How does a binder grip a site that is part greasy helix, part exposed strand and part flexible loop? This thioesterase from Pseudomonadota presents all three. Hydrophobic side chains need cover, charged ones need partners or water, and any backbone group that gets buried needs a hydrogen bond.

Our binder is a nanobody, numbered sequentially like the target. All structures and binding effects here are computed estimates that experiments would have to confirm.

Target: MGHMNVQFYIAAFDQSLWHLMATAGYSAAWIAERQEGWADRRYEIDFRRELPVGSLFEIRSAVVKAGRTSLSTRHVLTDRADGALCAELFAVSVYFDLARRQALALPDAVRSGALALAESRAGLQSANPKGY

Starting nanobody: EVQLVESGGGLVQPGGSLRLSCAASGGAIGDFLVGWFRQAPGKEREFVAAIHENRSIRAYADSVKGRFTISADNSKNTAYLQMNSLKPEDTAVYYCAKIYNDGSHDWGQGTLVTVSS

Structure prediction before any mutation:
Amino acid sequence: MGHMNVQFYIAAFDQSLWHLMATAGYSAAWIAERQEGWADRRYEIDFRRELPVGSLFEIRSAVVKAGRTSLSTRHVLTDRADGALCAELFAVSVYFDLARRQALALPDAVRSGALALAESRAGLQSANPKGY
Amino acid sequence: EVQLVESGGGLVQPGGSLRLSCAASGGAIGDFLVGWFRQAPGKEREFVAAIHENRSIRAYADSVKGRFTISADNSKNTAYLQMNSLKPEDTAVYYCAKIYNDGSHDWGQGTLVTVSS
């Protein structure tokens, strides 16, 4: 069967996104402790090359943009054998007050951590520091 | 089990548009990953696009990105593939499928799309 296993890539990207959020300073414990989490996620995945069964792969993740209530992120999956680009995720995740079902500004610690994870300062397309 | 029925194929000129439909029964379209695949004569079936509506996931093959848009309507239990700027190389039988976590598929019957002048 010459079919791509799309579920494999989605699962791998899901994990990479949670890892990126944790590295930026978000704690999953805040769901229970603060009623704060991520909602309204949008995934757009581009497939370029099928990864052979049993291959080792690497996902590199970066923050593209930190908005007032959202993070835009990029995740690139490569085959470790030759470094070839296999798939790429662009994701937008919105920070939420889960009890009120409302978008919430990124906590200062998360915003600072996200900025430290940007590919470069120029790669953050935040045009307005006052744009809350 | 979920049954999928494709429709909307036909003959169209290069640059034209078609919208394919994938109607589901036996399960809610928004609860699973549904995809479009295509098979041109003499070629292997290849991935085109997929959507998980309730998880807000959309995926595209590089060759169709920007021209094709996948969507779903939970109220009609139907997924759609809007195909714009069609080219002769888009000529194929298009299949809708439920994509399982283990990588297996439940396939629809297919609908033929022919792009020629």
């Amino acid at each position: 069967m010459g079919h791509m296993n799309v579920q494999f890539y989605i699962a791998a990207f899901d994990q990479s996104l949670w890892h990126l959020m944790a590295t930026a300073g978000y704690s999953a414990a805040w769901i229970a402790e603060r009623q704060e989490g991520w909602a309204d996620r949008r995934y757009e995945i581009d497939f370029r090359r099928e990864l052979p069964v049993g291959s080792l792969f690497e996902i590199r993740s970066a923050v593209v943009k930190a908005g007032r209530t959202s993070l835009s992120t990029r995740h690139v999956l490569t085959d470790r054998a030759d470094g070839a680009l296999c798939a790429e995720l662009f994701a937008v995740s919105v920070y939420f007050d889960l009890a009120r079902r409302q978008a919430l500004a990124l906590p200062d610690a998360v915003r600072s951590g996200a900025l430290a994870l940007a590919e470069s300062r120029a790669g953050l397309q935040s045009a307005n520091p006052k744009g809350y | 089990e979920v049954q999928l029925v494709e429709s909307g194929g036909g003959l169209v000129q290069p640059g034209g548009s078609l919208r394919l439909s994938c109607a589901a029964s036996g399960g809610a379209i928004g609860d699973f990953l549904v995809g479009w695949f295509r098979q041109a004569p003499g070629k292997e079936r290849e991935f085109v696009a997929a959507i998980h509506e309730n998880r807000s996931i959309r995926a595209y093959a590089d060759s169709v990105k920007g021209r094709f848009t996948i969507s779903a309507d939970n109220s009609k239990n139907t997924a759609y593939l809007q195909m714009n700027s069609l080219k002769p190389e888009d000529t194929a039988v298009y299949y809708c499928a439920k994509i399982y976590n283990d990588g297996s598929h439940d396939w629809g019957q297919g609908t033929l799309v022919t792009v020629s002048s």

The nanobody's CDR2 and adjoining framework pair, backbone to backbone, with the target's strand at Tyr43, Ile45 and Phe47. Its Leu33 rests on the target's helix at Val6, Gln7 and Ile10, while CDR3 lies near the target's N-terminal loop. Each candidate is compared with the baseline, the best design so far. Mutations are always in the nanobody.

## Candidate 1: Asp102Glu

Asp102 in CDR3 only grazes the target's Asn5. Lengthening it is predicted to diminish binding sharply, and no reliable pose emerges. So faint a contact does not explain so large a loss.

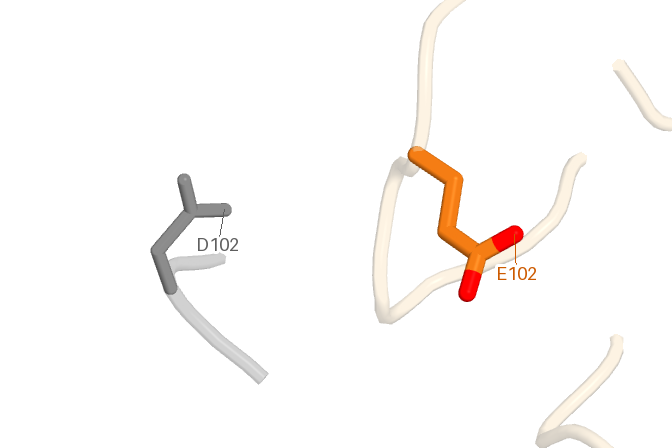
Asp102Glu laid onto the baseline pose, with the old side chain gray and the new one orange; target residues, blue elsewhere, are too distant to draw. Throughout, dashed lines are the polar contacts of just the one model drawn; the discussion ignores those that don't recur across predictions.

## Candidate 2: Ser56Asn

Ser56 in CDR2 hydrogen-bonds through its backbone to the target's Tyr43. Asparagine brings a predicted gain and enters the baseline. It keeps that bond and also packs against the target's Arg41, so the longer side chain may add a little useful contact.

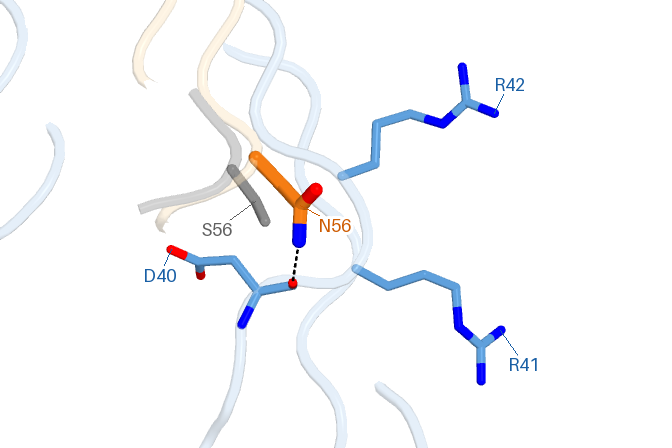
Ser56Asn beside the target's Asp40, Arg41 and Arg42.

## Candidate 3: Arg58Leu

Arg58 in CDR2 pairs with the backbone of the target's Tyr43 and Ile45. Predicted affinity is about the same with leucine, so the baseline stays. The pairing survives, as one might expect of bonds that involve no side chain.

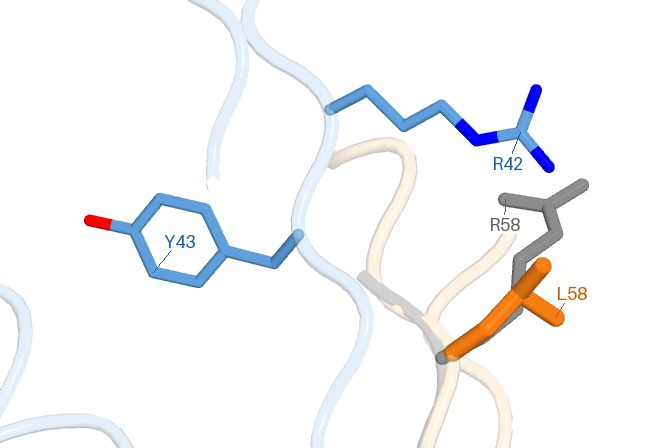
Arg58Leu near the target's Arg42 and Tyr43.

## Candidate 4: Ile57Glu + Tyr100Phe + Gly103Asp

Ile57 in CDR2 packs against the target's Ile10 and Tyr43, while Tyr100 and Gly103 in CDR3 brush its Gln7 and Asn5, respectively. The trio ranks far lower, with no dependable pose. Putting a charge into the hydrophobic contact at 57 is a plausible cause, though none of the mutations is isolated.

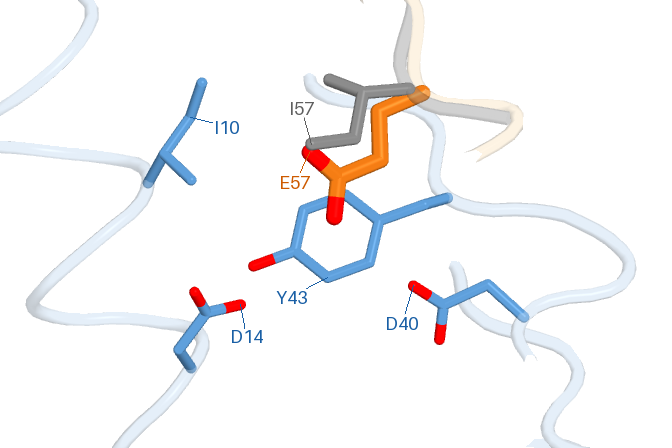
Ile57Glu laid onto the baseline pose, with the target's Ile10, Asp14, Asp40 and Tyr43.

## Candidate 5: Leu33Phe

Leu33 in CDR1 sits against the target's Val6, Gln7 and Ile10. With phenylalanine, predicted affinity is lower. The ring still meets Gln7 and Ile10 but loses Val6, suggesting that shape matters here as well as hydrophobicity.

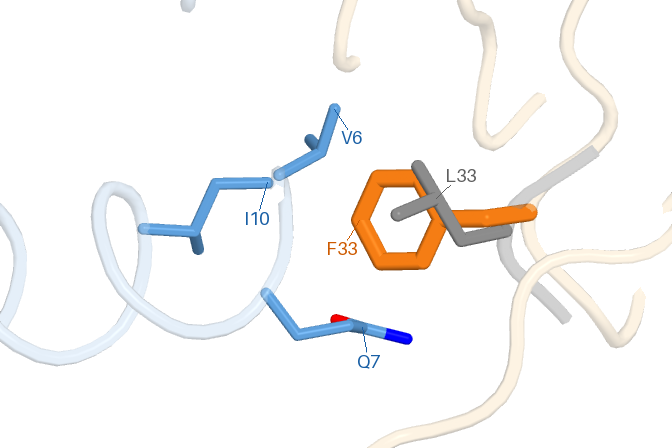
Leu33Phe against the target's Val6, Gln7 and Ile10.

## Candidate 6: Arg55Asp

Arg55 in CDR2 forms a salt bridge with the target's Asp14. Reversing the charge produces a large predicted loss. The bridge disappears, the pose shifts, and the aspartate makes only glancing contact with the target's Arg41. Repulsion from Asp14 probably compounds the damage.

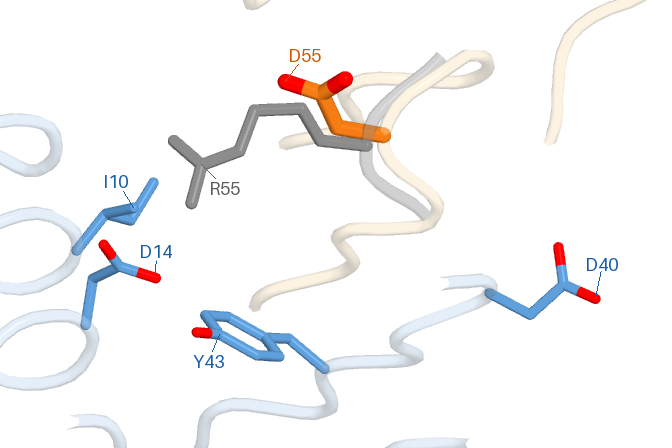
Arg55Asp with the target's Ile10, Asp14, Asp40 and Tyr43.

## Candidate 7: Ile99Gln

Ile99 in CDR3 hydrogen-bonds to the target's Gln7 through its own backbone. Glutamine is predicted to boost binding and joins the baseline. It retains that bond, packs along the target's Asn5, Val6 and Gln7, and hydrogen-bonds to the backbone of Met4, Val6 and Gln7.

The first turn of a helix exposes backbone groups that a polar side chain can satisfy and isoleucine cannot. This likely outweighs the loss of a hydrogen bond from the nanobody's Asn101 to Gln7.

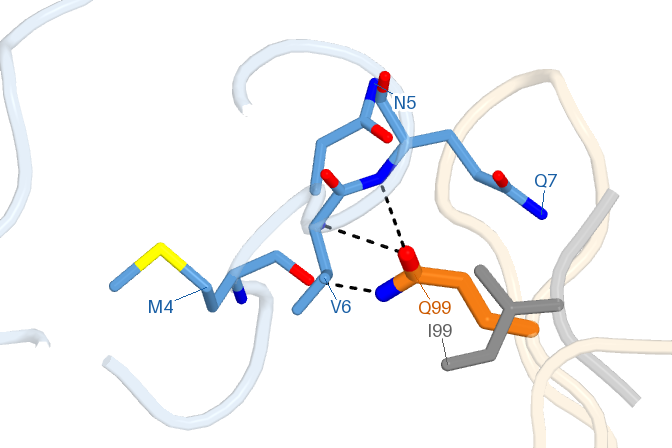
Ile99Gln beside the target's Met4, Asn5, Val6 and Gln7.

## Candidate 8: Asn56Ser

In the current baseline, Asn56's steady contact is its backbone bond to the target's Tyr43. Restoring serine leaves predicted affinity essentially unchanged, and asparagine stays. Serine keeps the bond and packs against the target's Arg42, while the nanobody's Asp62 loses a salt bridge to the target's Arg48. Asparagine's earlier advantage seems to depend on context.

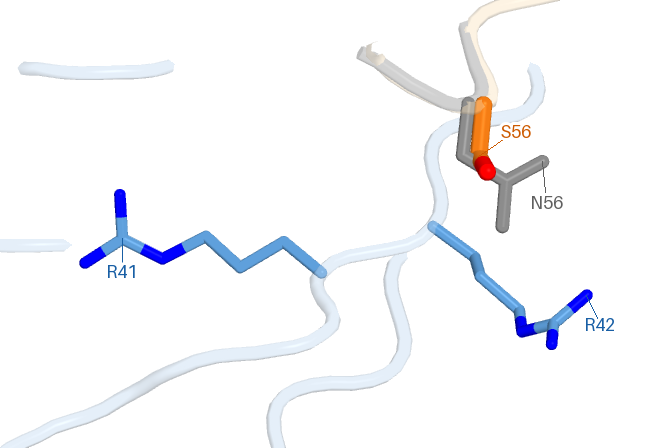
Asn56Ser next to the target's Arg41 and Arg42.

## Candidate 9: Arg55Lys + Asn56Glu + Gln99Ile

These residues hold the target's Asp14, Tyr43 and helix start, respectively. Replacing all three is predicted to diminish binding greatly.

The pose shifts: Lys55 lacks the Asp14 bridge, Glu56 bonds to the target's Asp40, Arg41 and Arg101, and Ile99 merely packs against Gln7. The nanobody's Arg58 trades its pairing with the target's Ile45 for Arg41, and helix packing thins. The strand appears to have slipped, with the new contacts failing to compensate.

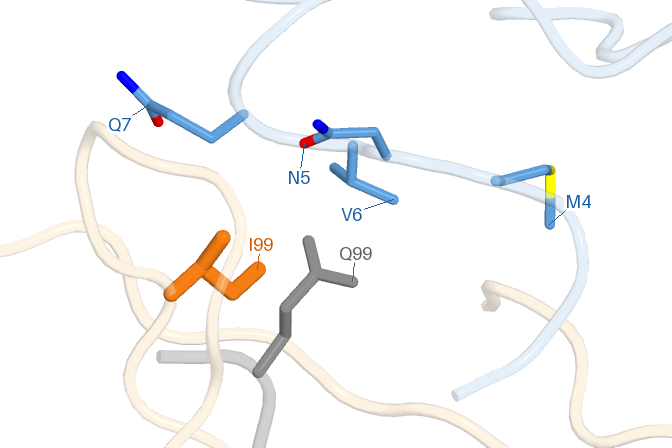
Gln99Ile with the target's Met4, Asn5, Val6 and Gln7.

## Candidate 10: Leu33Tyr + Asn56Thr + His105Tyr

Leu33 covers the target's helix, Asn56 pairs with its Tyr43, and His105 in CDR3 skims its Gly2 and Met4. This candidate ranks much lower and has no trustworthy pose. Another ring at 33 is suspect, given phenylalanine's result, but either companion could contribute.

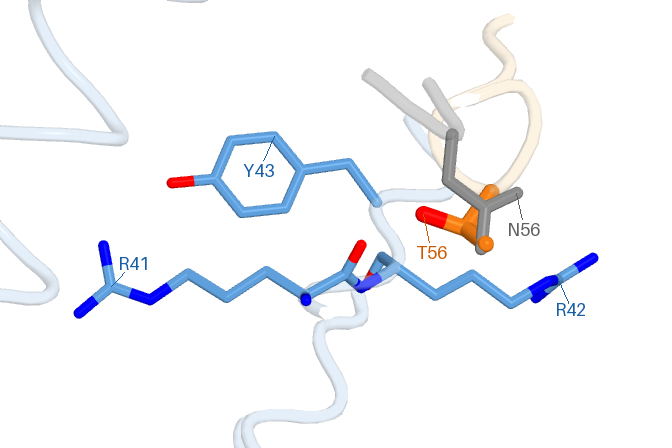
Asn56Thr laid onto the baseline pose, near the target's Arg41, Arg42 and Tyr43.

## Candidate 11: Arg58Leu + Asn101Pro

Arg58 pairs with the target's strand, and Asn101 now lightly touches its Asn5 and Gln7. The combination ranks higher, and both mutations carry forward.

The contacts offer no explanation: both positions keep theirs, and the nanobody's Asp62 loses its bridge to the target's Arg48. Since Arg58Leu alone was neutral earlier, proline may help by stiffening CDR3, but it is never tested by itself.

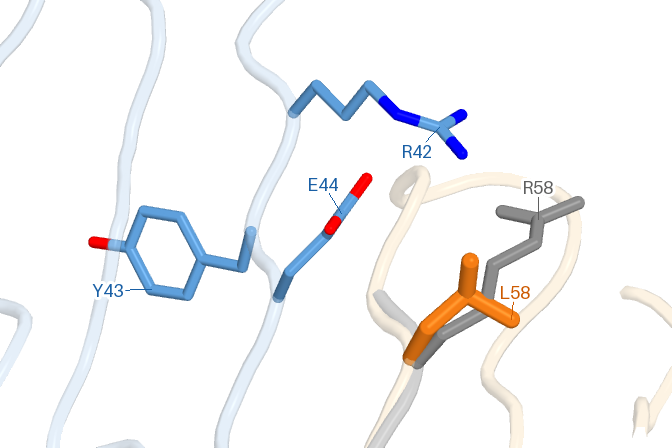
Arg58Leu alongside the target's Arg42, Tyr43 and Glu44.

## Candidate 12: Gln99Trp

Gln99 hydrogen-bonds to the target's backbone at Met4, Val6 and Gln7. Tryptophan gives a steep predicted loss. It packs against Val6 and Gln7 but makes none of the hydrogen bonds, suggesting that bulk cannot replace well-placed polar atoms.

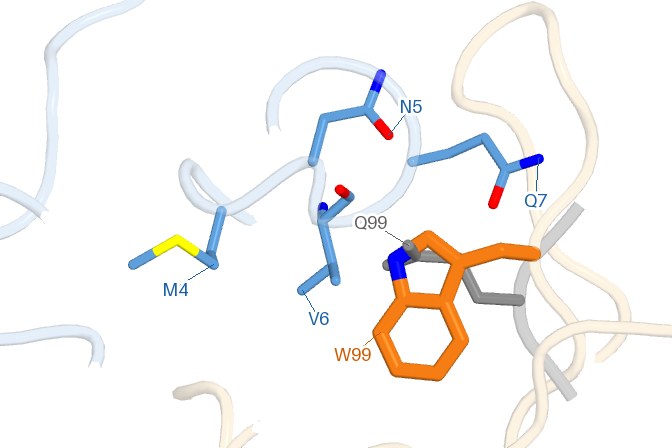
Gln99Trp by the target's Met4, Asn5, Val6 and Gln7.

## Candidate 13: Leu33Ile

Leu33 still spans the target's Val6, Gln7 and Ile10. Its isomer is predicted to diminish binding. Isoleucine, which branches closer to the backbone, keeps Val6 and Gln7 but misses Ile10. Phenylalanine missed the opposite end, so leucine's merit seems to be reaching both.

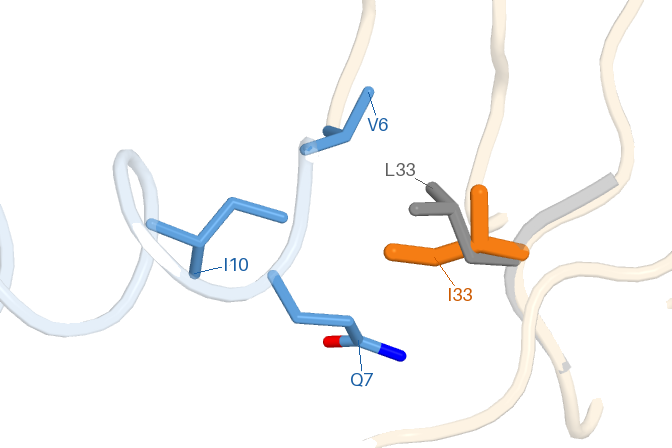
Leu33Ile facing the target's Val6, Gln7 and Ile10.

## Candidate 14: Arg55Lys + Tyr100Phe + Gly103Ser

Arg55 bridges to the target's Asp14, while Tyr100 and Gly103 sit at the fringe of its Gln7 and Asn5. Predicted affinity is far lower, and the model finds no convincing pose. Lysine may not reproduce arginine's forked hydrogen bonding, or the CDR3 mutations may disturb that loop; this candidate cannot separate the two.

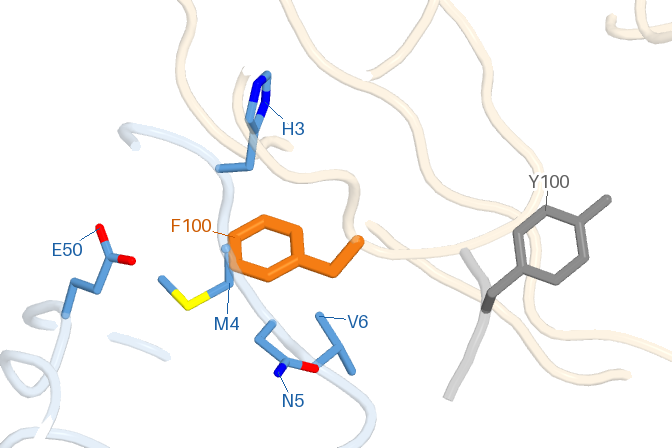
Tyr100Phe laid onto the baseline pose, with the target's His3, Met4, Asn5, Val6 and Glu50.

## Candidate 15: Gly30Arg + Gln99Glu + Asp102Glu

Gly30 in CDR1 has no lasting target contact, Gln99 bonds to the start of the target's helix, and Asp102 grazes its Asn5. Together the mutations yield a predicted gain and become the baseline.

Glu99 keeps the bonds to the target's Val6 and Gln7 backbone, though not Met4, and a negative charge generally suits a helix's N-terminal end. Arg30 stays off the target and Glu102 remains peripheral. In CDR2, Arg55 adds a salt bridge to the target's Asp40, and Asn56 bonds to Asp40's backbone while trading Arg42 packing for Arg41. No mutation can claim sole credit, but Asp102Glu, so costly alone, is tolerated in this setting.

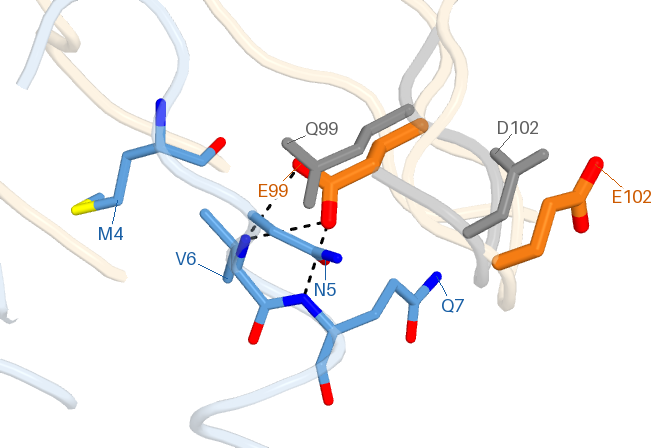
Gln99Glu + Asp102Glu near the target's Met4, Asn5, Val6 and Gln7.

## Candidate 16: Asn56Ser + Pro101Tyr + Glu102Asp

Asn56 engages the target's Asp40, Arg41 and Tyr43, while Pro101 and Glu102 just touch its Gln7 and Asn5. The result is a predicted loss.

Ser56 keeps the Tyr43 bond but gives up Asp40 and Arg41 for Arg42. Tyr101 packs against Gln7, and Asp102 stays marginal. Two salt bridges vanish, from the nanobody's Arg55 to Asp40 and its Asp62 to Arg48. The weakened hold around Asp40 may matter, as may removing proline.

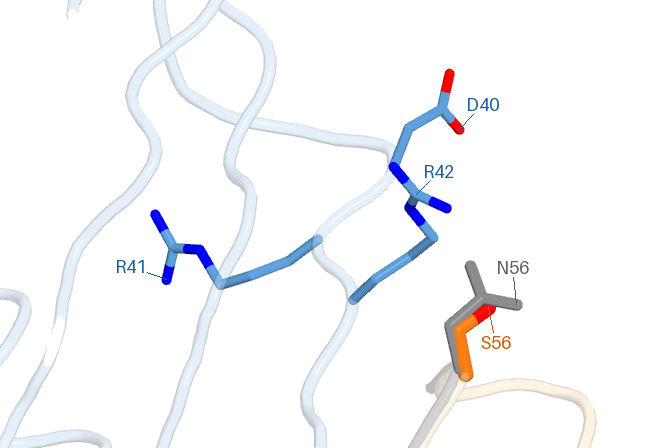
Asn56Ser among the target's Asp40, Arg41 and Arg42.

## Candidate 17: Leu33Glu

Leu33 lies on the target's Val6, Gln7 and Ile10. Glutamate ranks far lower, leaving no credible pose. Burying a carboxylate against valine and isoleucine would strip away its water without supplying a partner, the likely reason for the drop.

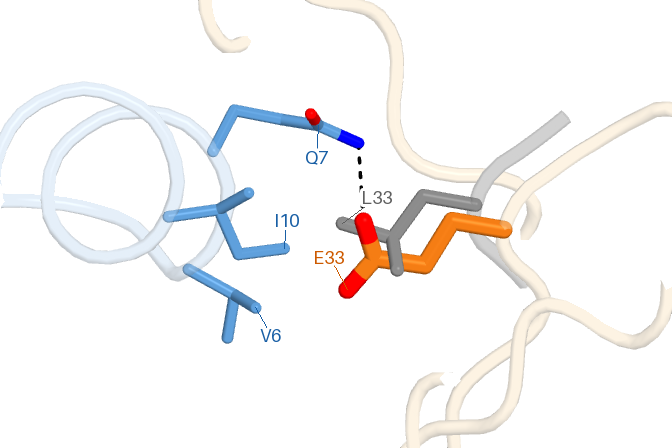
Leu33Glu laid onto the baseline pose, with the target's Val6, Gln7 and Ile10.

## What the target wants

The best design is candidate 15, which carries Gly30Arg + Ser56Asn + Arg58Leu + Ile99Glu + Asn101Pro + Asp102Glu. It ranks far higher than the start, with a confidently predicted interface.

Final nanobody: EVQLVESGGGLVQPGGSLRLSCAASGGAIRDFLVGWFRQAPGKEREFVAAIHENRNILAYADSVKGRFTISADNSKNTAYLQMNSLKPEDTAVYYCAKEYPEGSHDWGQGTLVTVSS

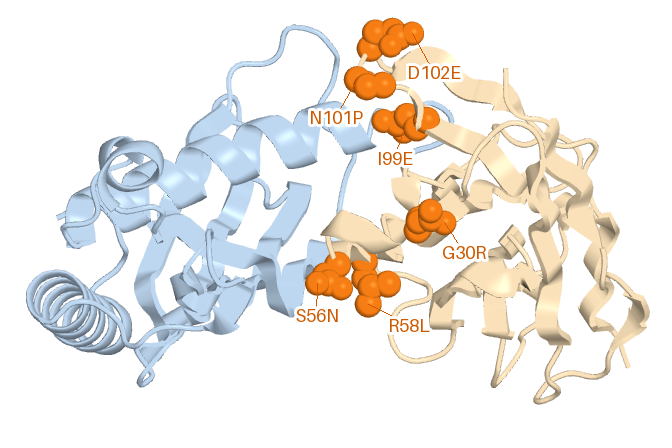
The final complex, with the target pale blue, the nanobody pale orange and the mutated side chains as orange spheres.

The predictions favor a binder that pairs with the target's strand through the backbone of positions 56, 58, 60 and 62. Position 58 accepts arginine or leucine, and asparagine at 56 has a context-dependent edge over serine. In the final model, the nanobody's Asp62 and Lys65 add salt bridges to the target's Arg48 and Asp46, and framework residues 37 and 45 to 47 hold the target's N-terminus.

On the helix, they favor leucine at 33 to span the target's Val6 and Ile10, and glutamine or glutamate at 99 to meet exposed backbone. Arginine at 55 complements the target's Asp14 and Asp40, and Ile57 covers its Ile10 and Tyr43, although 57 is never varied alone.

The predictions argue against rings, early branching or an acid at 33, an acid at 55, and hydrophobic side chains at 99. Even lightly touching CDR3 positions call for care, since their effects appear to depend on the rest of the design.